Substitutions in a minibinder against a PilZ domain-containing protein

The target is a PilZ domain-containing protein: MRYKRKDYFRYEFKKPIEAFFRIHRIGRKEVHTSKGEAHIIDISPQGMKLSTNLDLPHQDGHEVKLSISFYLNSQHFLLPGTIVWKKKVAKFNYGIYMDLDETESKGLVEALKVYANNHDHRNEV

The starting minibinder is: QLSVKEQRRRLKEKAKRLVEEYPNDKKIRRLYFFVDSFPSDDAEFLAFANRLFRQWQRDKAAAQQ

Predicted starting complex, target first:
Amino acid sequence: MRYKRKDYFRYEFKKPIEAFFRIHRIGRKEVHTSKGEAHIIDISPQGMKLSTNLDLPHQDGHEVKLSISFYLNSQHFLLPGTIVWKKKVAKFNYGIYMDLDETESKGLVEALKVYANNHDHRNEV
Amino acid sequence: QLSVKEQRRRLKEKAKRLVEEYPNDKKIRRLYFFVDSFPSDDAEFLAFANRLFRQWQRDKAAAQQ
């Protein structure tokens, strides 16, 4: 039986969550970057939207892989991701695809439910 | 003669159903996220998404032969 997750909708934070990221690969080249500062605008088990002043590369054939570190309810998350789109507004916004396994996905969803319960449900759409 | 917005909505719904049908297919999961998360109804964006979807369809058909 296939699992259908009714809570895979994107959760939009009323106040964006402080996060840090490190780039681990650009195209075929492994790299070791210092931490960059960002904020998570929204998140789901499939990915997130990040906002940062940092201009990250996003070019065809040069896939950028990174890890994103943040806290929900005092629980630390370190999630892998891939930049799939980039858009400059006042800052740079990035769509980060995440290929989470079932355990990671379930853990994130449970933490988001707790977070939403503690921080007002008016941020739901 | 569908608008870009309506074409995007239909592609997103189609991709969502395919993610449910093929839950381990990383390419279709990534396409769904791309179509769902991009912040505007841009014709170039939609054209790119449609090319990715058609390529996925071809790859899926070839793998089933």
């Amino acid at each position: 039986m296939r699992y259908k997750r009714k809570d895979y909708f994107r959760y939009e934070f009323k106040k964006p969550i402080e996060a840090f990221f490190r780039i681990h690969r650009i195209g075929r080249k492994e790299v070791h970057t210092s931490k960059g500062e960002a904020h998570i605008i929204d998140i789901s088990p499939q990915g997130m939207k990040l906002s940062t002043n940092l201009d990250l590369p996003h070019q065809d054939g040069h896939e950028v892989k990174l890890s994103i570190s943040f806290y929900l309810n005092s629980q630390h998350f370190l999630l892998p991701g891939t930049i799939v789109w980039k858009k400059k507004v006042a800052k740079f916004n990035y769509g980060i695809y995440m290929d989470l396994d079932e355990t990671e996905s379930k853990g994130l969803v449970e933490a988001l439910k707790v977070y939403a319960n503690n921080h007002d449900h008016r941020n739901e759409v | 003669q569908l608008s870009v917005k309506e074409q995007r909505r239909r592609l997103k719904e189609k991709a969502k159903r395919l993610v449910e049908e093929y839950p381990n297919d990383k390419k279709i999961r990534r396409l769904y996220f791309f179509v769902d998360s991009f912040p505007s109804d841009d014709a170039e964006f939609l054209a790119f998404a449609n090319r990715l979807f058609r390529q996925w369809q071809r790859d899926k058909a070839a793998a089933q032969q």

All structures and binding changes here are a model's predictions for each variant, not measurements.

The way I read the prediction, the first mutant, R30M+F38L, is a large loss for binding. In the starting design, our incumbent, R30 on helix 2 forms a salt bridge with target E63 and lies against target V84 and Y97, while loop residue F38 rests on target W85. Methionine cannot make that bridge, but the mutant has no reliable bound structure, and neither substitution can be blamed alone.

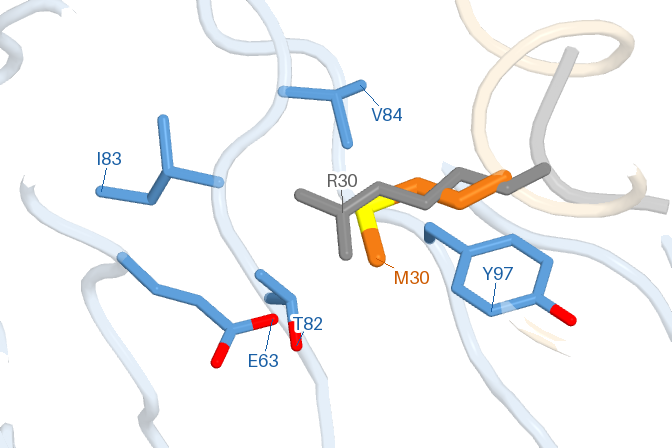
R30M is shown near target E63, V84 and Y97, with the old side chain gray, the new one orange and target residues blue. Dashes in these pictures mark polar contacts in a single prediction; some don't hold up in repeat predictions, and the text doesn't count them.

With F38Y, binding is expected to stay about level with the incumbent. Tyrosine lies against target W85 as phenylalanine does, so the added hydroxyl seems tolerated. Binder R29 gains a hydrogen bond to target Y97 without evident benefit, and the starting design stays.

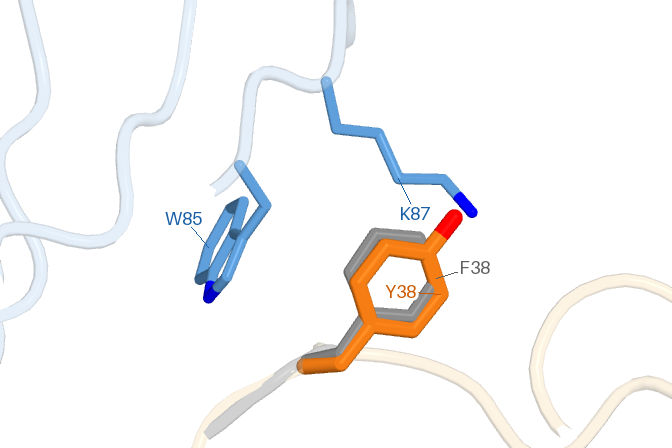
F38Y is shown with target W85 and K87.

Following P23W, the complex shows severely impaired predicted binding. P23 sits in a binder loop without lasting target contact, and the mutant cannot be placed with confidence, so contacts offer no explanation. Proline's rigid backbone may help set the turn into helix 2.

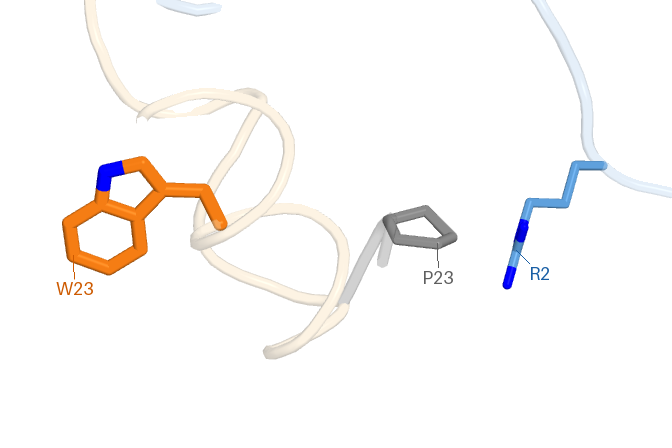
P23W is overlaid on the incumbent's pose, with target R2.

Swapping in F33W is predicted to leave a much weaker binder. F33, on helix 2, covers a broad target patch that includes Q46, G47, M48, V84, G95 and Y97. No dependable pose emerges with tryptophan, whose larger ring may not fit there.

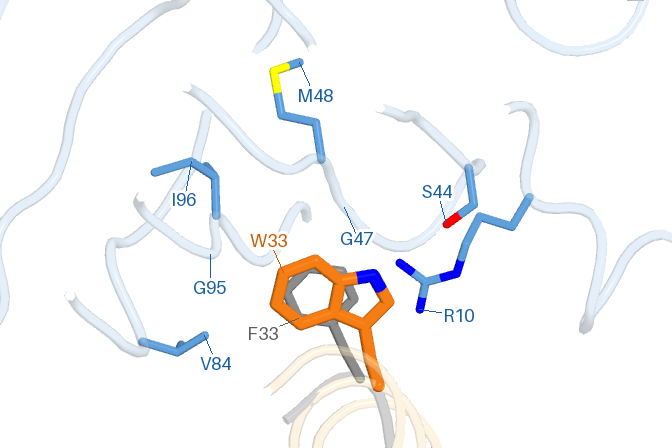
F33W is shown among target G47, M48, V84, G95 and I96.

The binder bearing R30I+D36K is expected to engage the target less tightly than the incumbent does. Both helix 2 positions give up salt bridges, R30 with target E63 and D36 with target R10. I30 retains only target Y97, and K36 merely grazes target D7 and Q46. Packing also thins at binder F33, F34 and P39, so the cost may be spread across the interface.

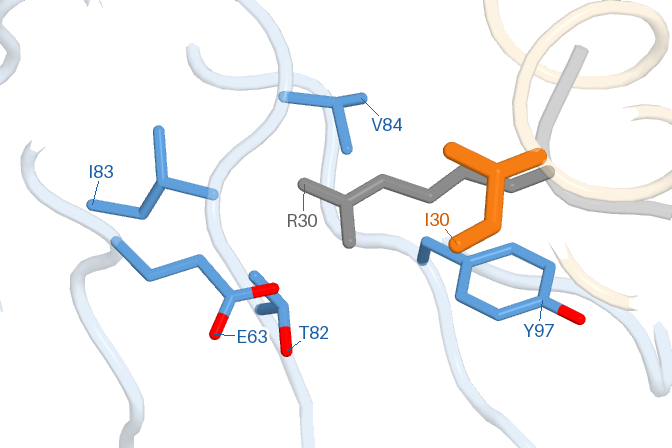
R30I is shown with target E63, V84 and Y97.

As I see it, D36A+F38S is a predicted loss for binding. Alanine gives up the salt bridge and backbone hydrogen bond to target R10 and finds no new partner. Serine still touches target W85, but has far less nonpolar surface than phenylalanine. Either change could account for the decline.

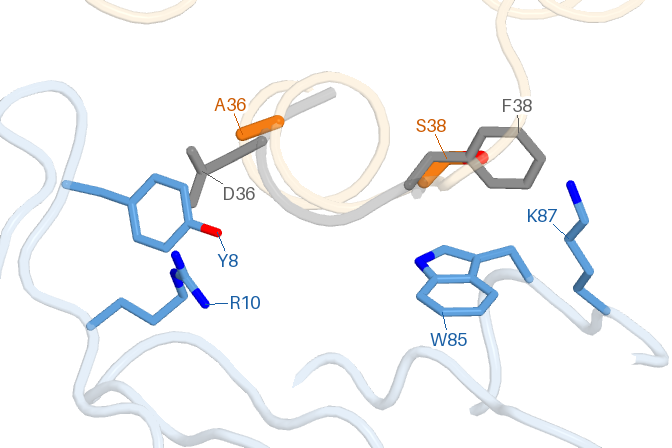
D36A and F38S are shown with target Y8, R10, W85 and K87.

Once R30K+F45L is in place, binding is expected to increase relative to the incumbent. Lysine preserves the bridge to target E63 and the packing against target V84 and Y97. On helix 3, L45 reaches target W85, where F45 has no stable contact. Binder D42 now lies against target K87 and binder E44 forms a salt bridge with it, while binder P39 lets go of it. The new contacts around target W85 and K87 plausibly help, though neither substitution is tested alone. This mutant becomes the incumbent.

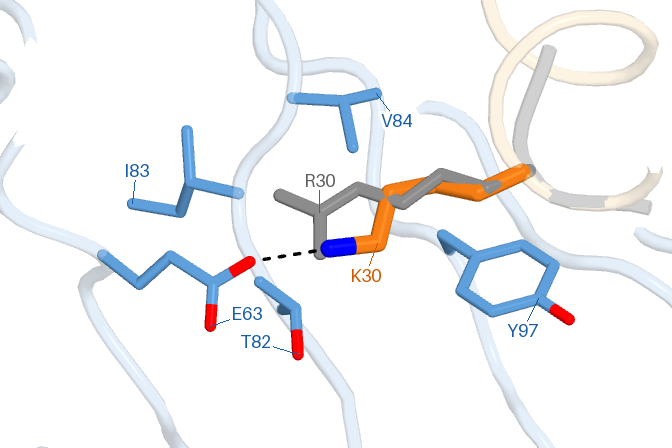
R30K is shown beside target E63, V84 and Y97.

Following F34Y+E44W, modelled binding is greatly impaired. Y34 on helix 2 keeps phenylalanine's contacts with target V84 and W85, but W44 on helix 3 forfeits the bridge to target K87. Binder D42 and L45 also lose their packing, while binder P39 returns to target K87. The loosened contacts around helix 3 may explain the drop, although a cost from the tyrosine hydroxyl cannot be excluded.

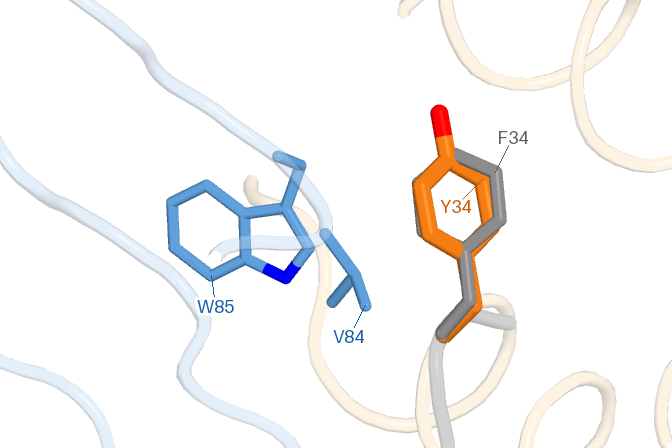
F34Y is shown with target V84 and W85.

Swapping in K30I+S37M is expected to weaken the binder greatly, and no trustworthy complex results. Isoleucine removes the charge that pairs with target E63. S37, on helix 2, both touches and hydrogen bonds to target W85, and the longer methionine lacks its hydroxyl and might crowd the site.

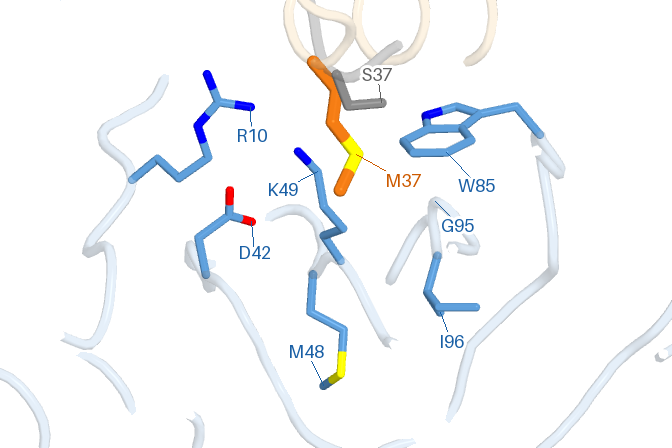
S37M is shown among target R10, M48, K49 and W85.

The binder bearing F33K+D42E is predicted to hold the target far less tightly than the incumbent does, and its placement is uncertain. Lysine brings a charge to the patch that F33 covers, where shedding water is probably costly. Glutamate keeps the charge with which loop residue D42 bridges to target K87, but its extra length could also matter.

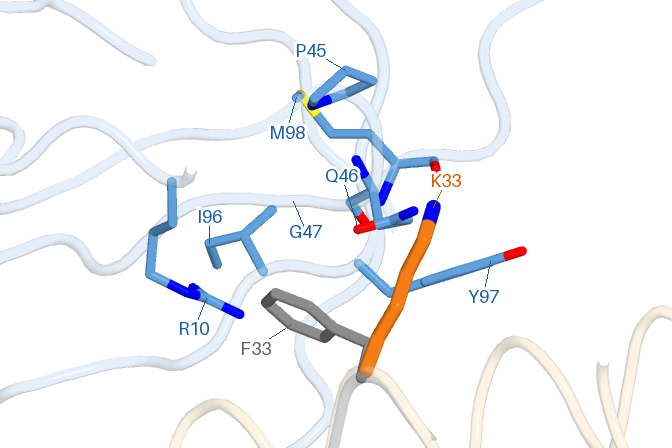
F33K is overlaid on the incumbent's pose, with target R10, Q46, G47 and Y97.

The way I see it, F33V+F48Q is a predicted gain for binding. Valine covers less than phenylalanine, touching only target Q46 and Y97, and Q48 on helix 3 drops a marginal contact with target V84. Elsewhere, binder K16 meets target Y8, binder R29 hydrogen bonds to target Y97, and binder S37 gains a backbone hydrogen bond with target K49. A smaller residue at position 33 may let its neighbours settle closer, but the credit belongs to the pair. Both substitutions pass into the new incumbent.

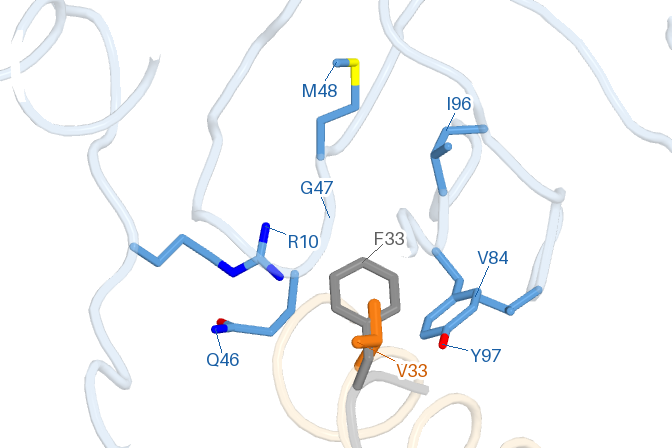
F33V is shown with target Q46, G47, V84 and Y97.

With R29K+V33E, binding is expected to fall far below the incumbent's, and the bound arrangement is unresolved. In the incumbent, R29 on helix 2 contacts target Y97 and bridges to target D99. Lysine conserves that charge, whereas glutamate puts a carboxylate where valine meets target Q46 and Y97. As with the mutant containing F33K, I suspect that position 33 tolerates charge poorly.

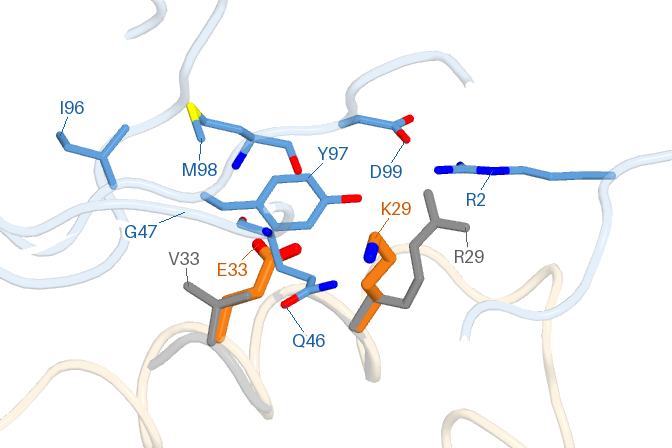
R29K and V33E are overlaid on the incumbent's pose, with target Q46, G47, Y97 and D99.

Following E20I+V33L, the complex shows impaired predicted binding. On helix 1, I20 loses glutamate's faint contact with target Y8. L33 keeps target Q46 and Y97 and adds target G47, so touching more of the target is no guarantee of improvement. Leucine may fit less well than compact valine, or the lost charge at position 20 may be responsible.

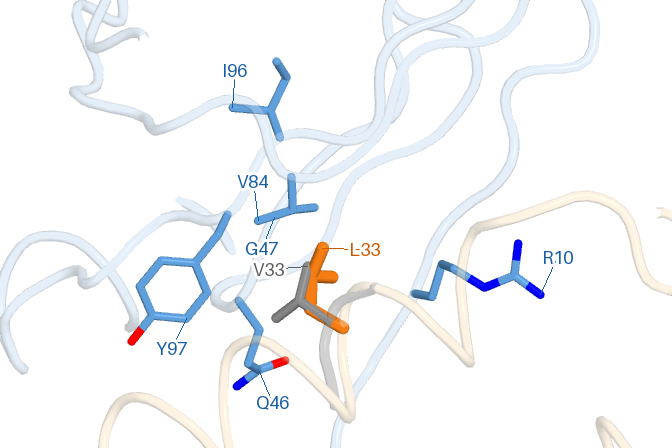
V33L is shown near target Q46, G47 and Y97.

Swapping in D42L leaves a weaker binder in the prediction. Aspartate lies against target K87 and pairs with its charge, while leucine finds no steady partner. Binder P39 and S40 pick up contacts with target K87, but binder F34 loses target V84, S37 loses target K49 and L45 loses target W85. This single substitution suggests that the aspartate helps position the surrounding interface.

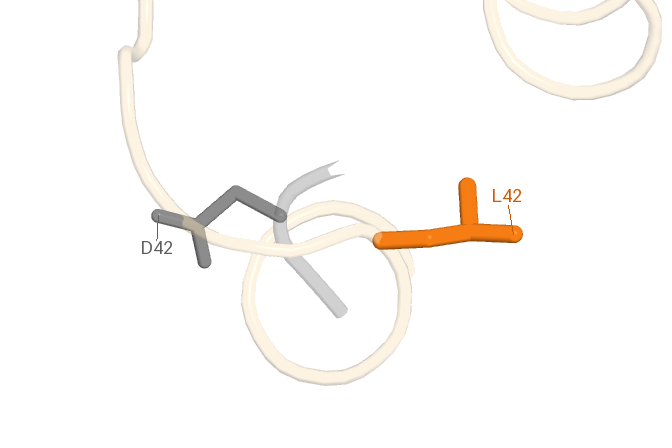
D42L is shown with the old binder laid onto the new pose and no target residue close enough to draw.

The binder bearing F38M is expected to engage the target more tightly than the incumbent does. Methionine rests on target W85 as phenylalanine does, and neighbouring binder P39 regains contact with that ring. A flexible, unbranched side chain may let the loop fit the tryptophan more closely. Here the gain belongs to one substitution, which is carried forward.

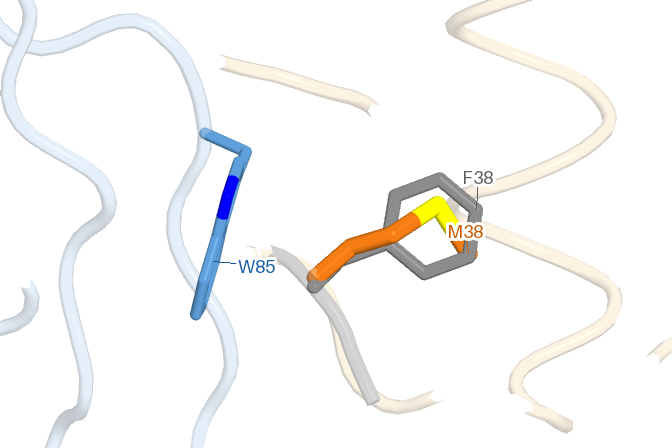
F38M is shown beside target W85.

To my eye, K27S+R29K is a non-event for predicted binding, and the incumbent stays. Position 27 on helix 2 has no lasting target contact with either side chain, and K29 lies on target Y97 as arginine does. This tolerance of lysine strengthens the suspicion that V33E drives the loss in R29K+V33E.

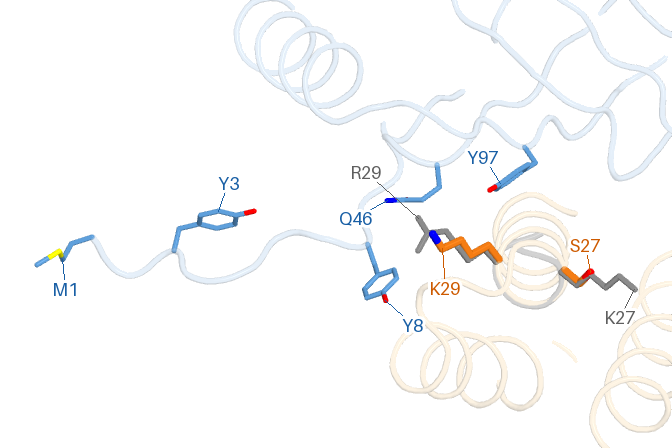
K27S and R29K are shown with target Y3, Y8, Q46 and Y97.

Once E20D+M38Y is introduced, binding is expected to decrease sharply relative to the incumbent. Neither acid at position 20 holds a target contact here. Y38 still meets target W85, but that tryptophan loses its packing with binder P39 and its backbone hydrogen bond with binder F34. Tyrosine earlier matches phenylalanine, so it may surrender methionine's advantage, though E20D could contribute to so large a drop.

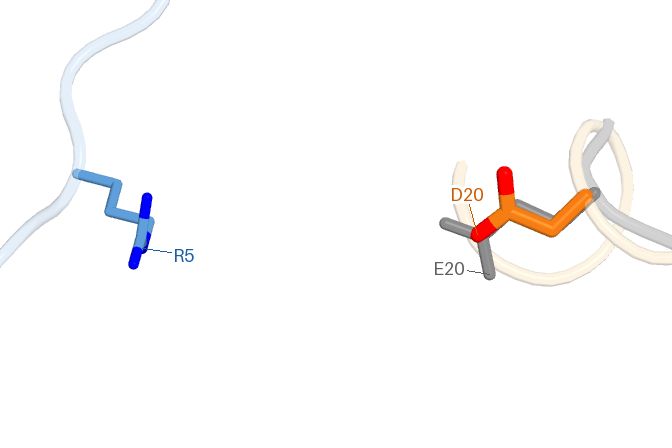
E20D is shown with target R5.

Following K30I+D36F, computed binding is impaired. I30 stays against target V84 and Y97, and F36 lies on target Y8 and R10, but the bridges to target E63 and R10 are gone. Binder K26 also leaves target D99 and approaches the like charge of target K65, and binder F34 loses its backbone hydrogen bond with target W85. The nonpolar contacts apparently do not repay these losses.

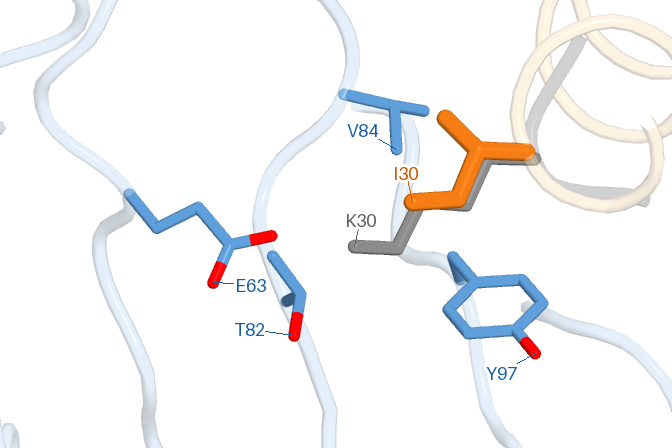
K30I is shown with target E63, T82, V84 and Y97.

Swapping in K30M+D36K is predicted to leave an about equally good binder, so the incumbent is retained. The pose shifts: M30 lies across target T82, V84 and Y97, while K36 bridges to target D7 and hydrogen bonds to the backbone of target Y8. Binder K16 also pairs with target D7. These gains seem to offset the lost bridges to target E63, R10 and D99, as well as the approach of binder K26 and R29 to positive target residues. The original charge pairs are therefore replaceable, at least in this background.

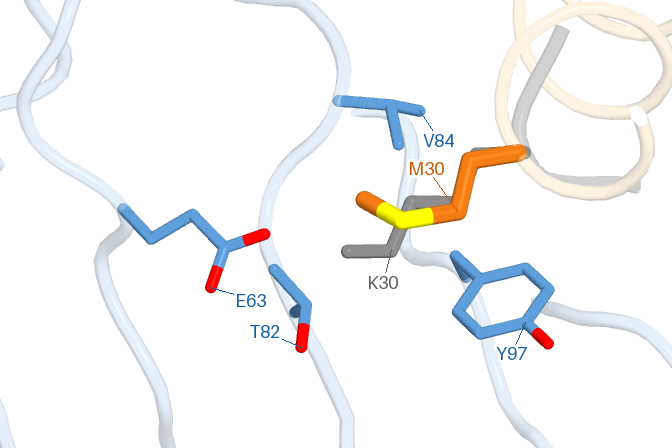
K30M is shown near target E63, T82, V84 and Y97.

The best design overall carries R30K+F33V+F38M+F45L+F48Q and is predicted, with a confident pose, to bind far better than the start: QLSVKEQRRRLKEKAKRLVEEYPNDKKIRKLYVFVDSMPSDDAELLAQANRLFRQWQRDKAAAQQ

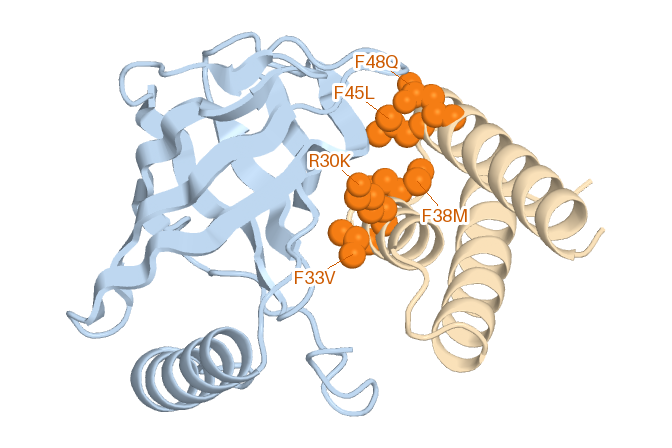
The final complex is shown with the target pale blue, the binder pale orange and the side chains that differ from the start as orange spheres.

The predictions favor a binder that lays helix 2 across target V84 and Y97 and surrounds target W85. Around that tryptophan they favor phenylalanine at binder position 34, a small hydrogen-bonding serine at 37, methionine over an aromatic ring at 38, proline at 39 and leucine at 45. Position 33 does best with compact, nonpolar valine, tested together with glutamine at 48. Binder R29 adds packing on target Y97, and binder K16 and Y32 rest on target Y8.

Around this core, the predictions favor complementary charges: binder K26 with target D99, K30 with target E63, D36 with target R10 and D42 with target K87. They argue against tryptophan at 23 or 33, leucine at 42 and, on the evidence of paired substitutions, a charge at 33 or isoleucine at 30. Giving up the salt bridges at 30 or 36 accompanies weaker predicted binding, except where a shifted pose supplies new partners.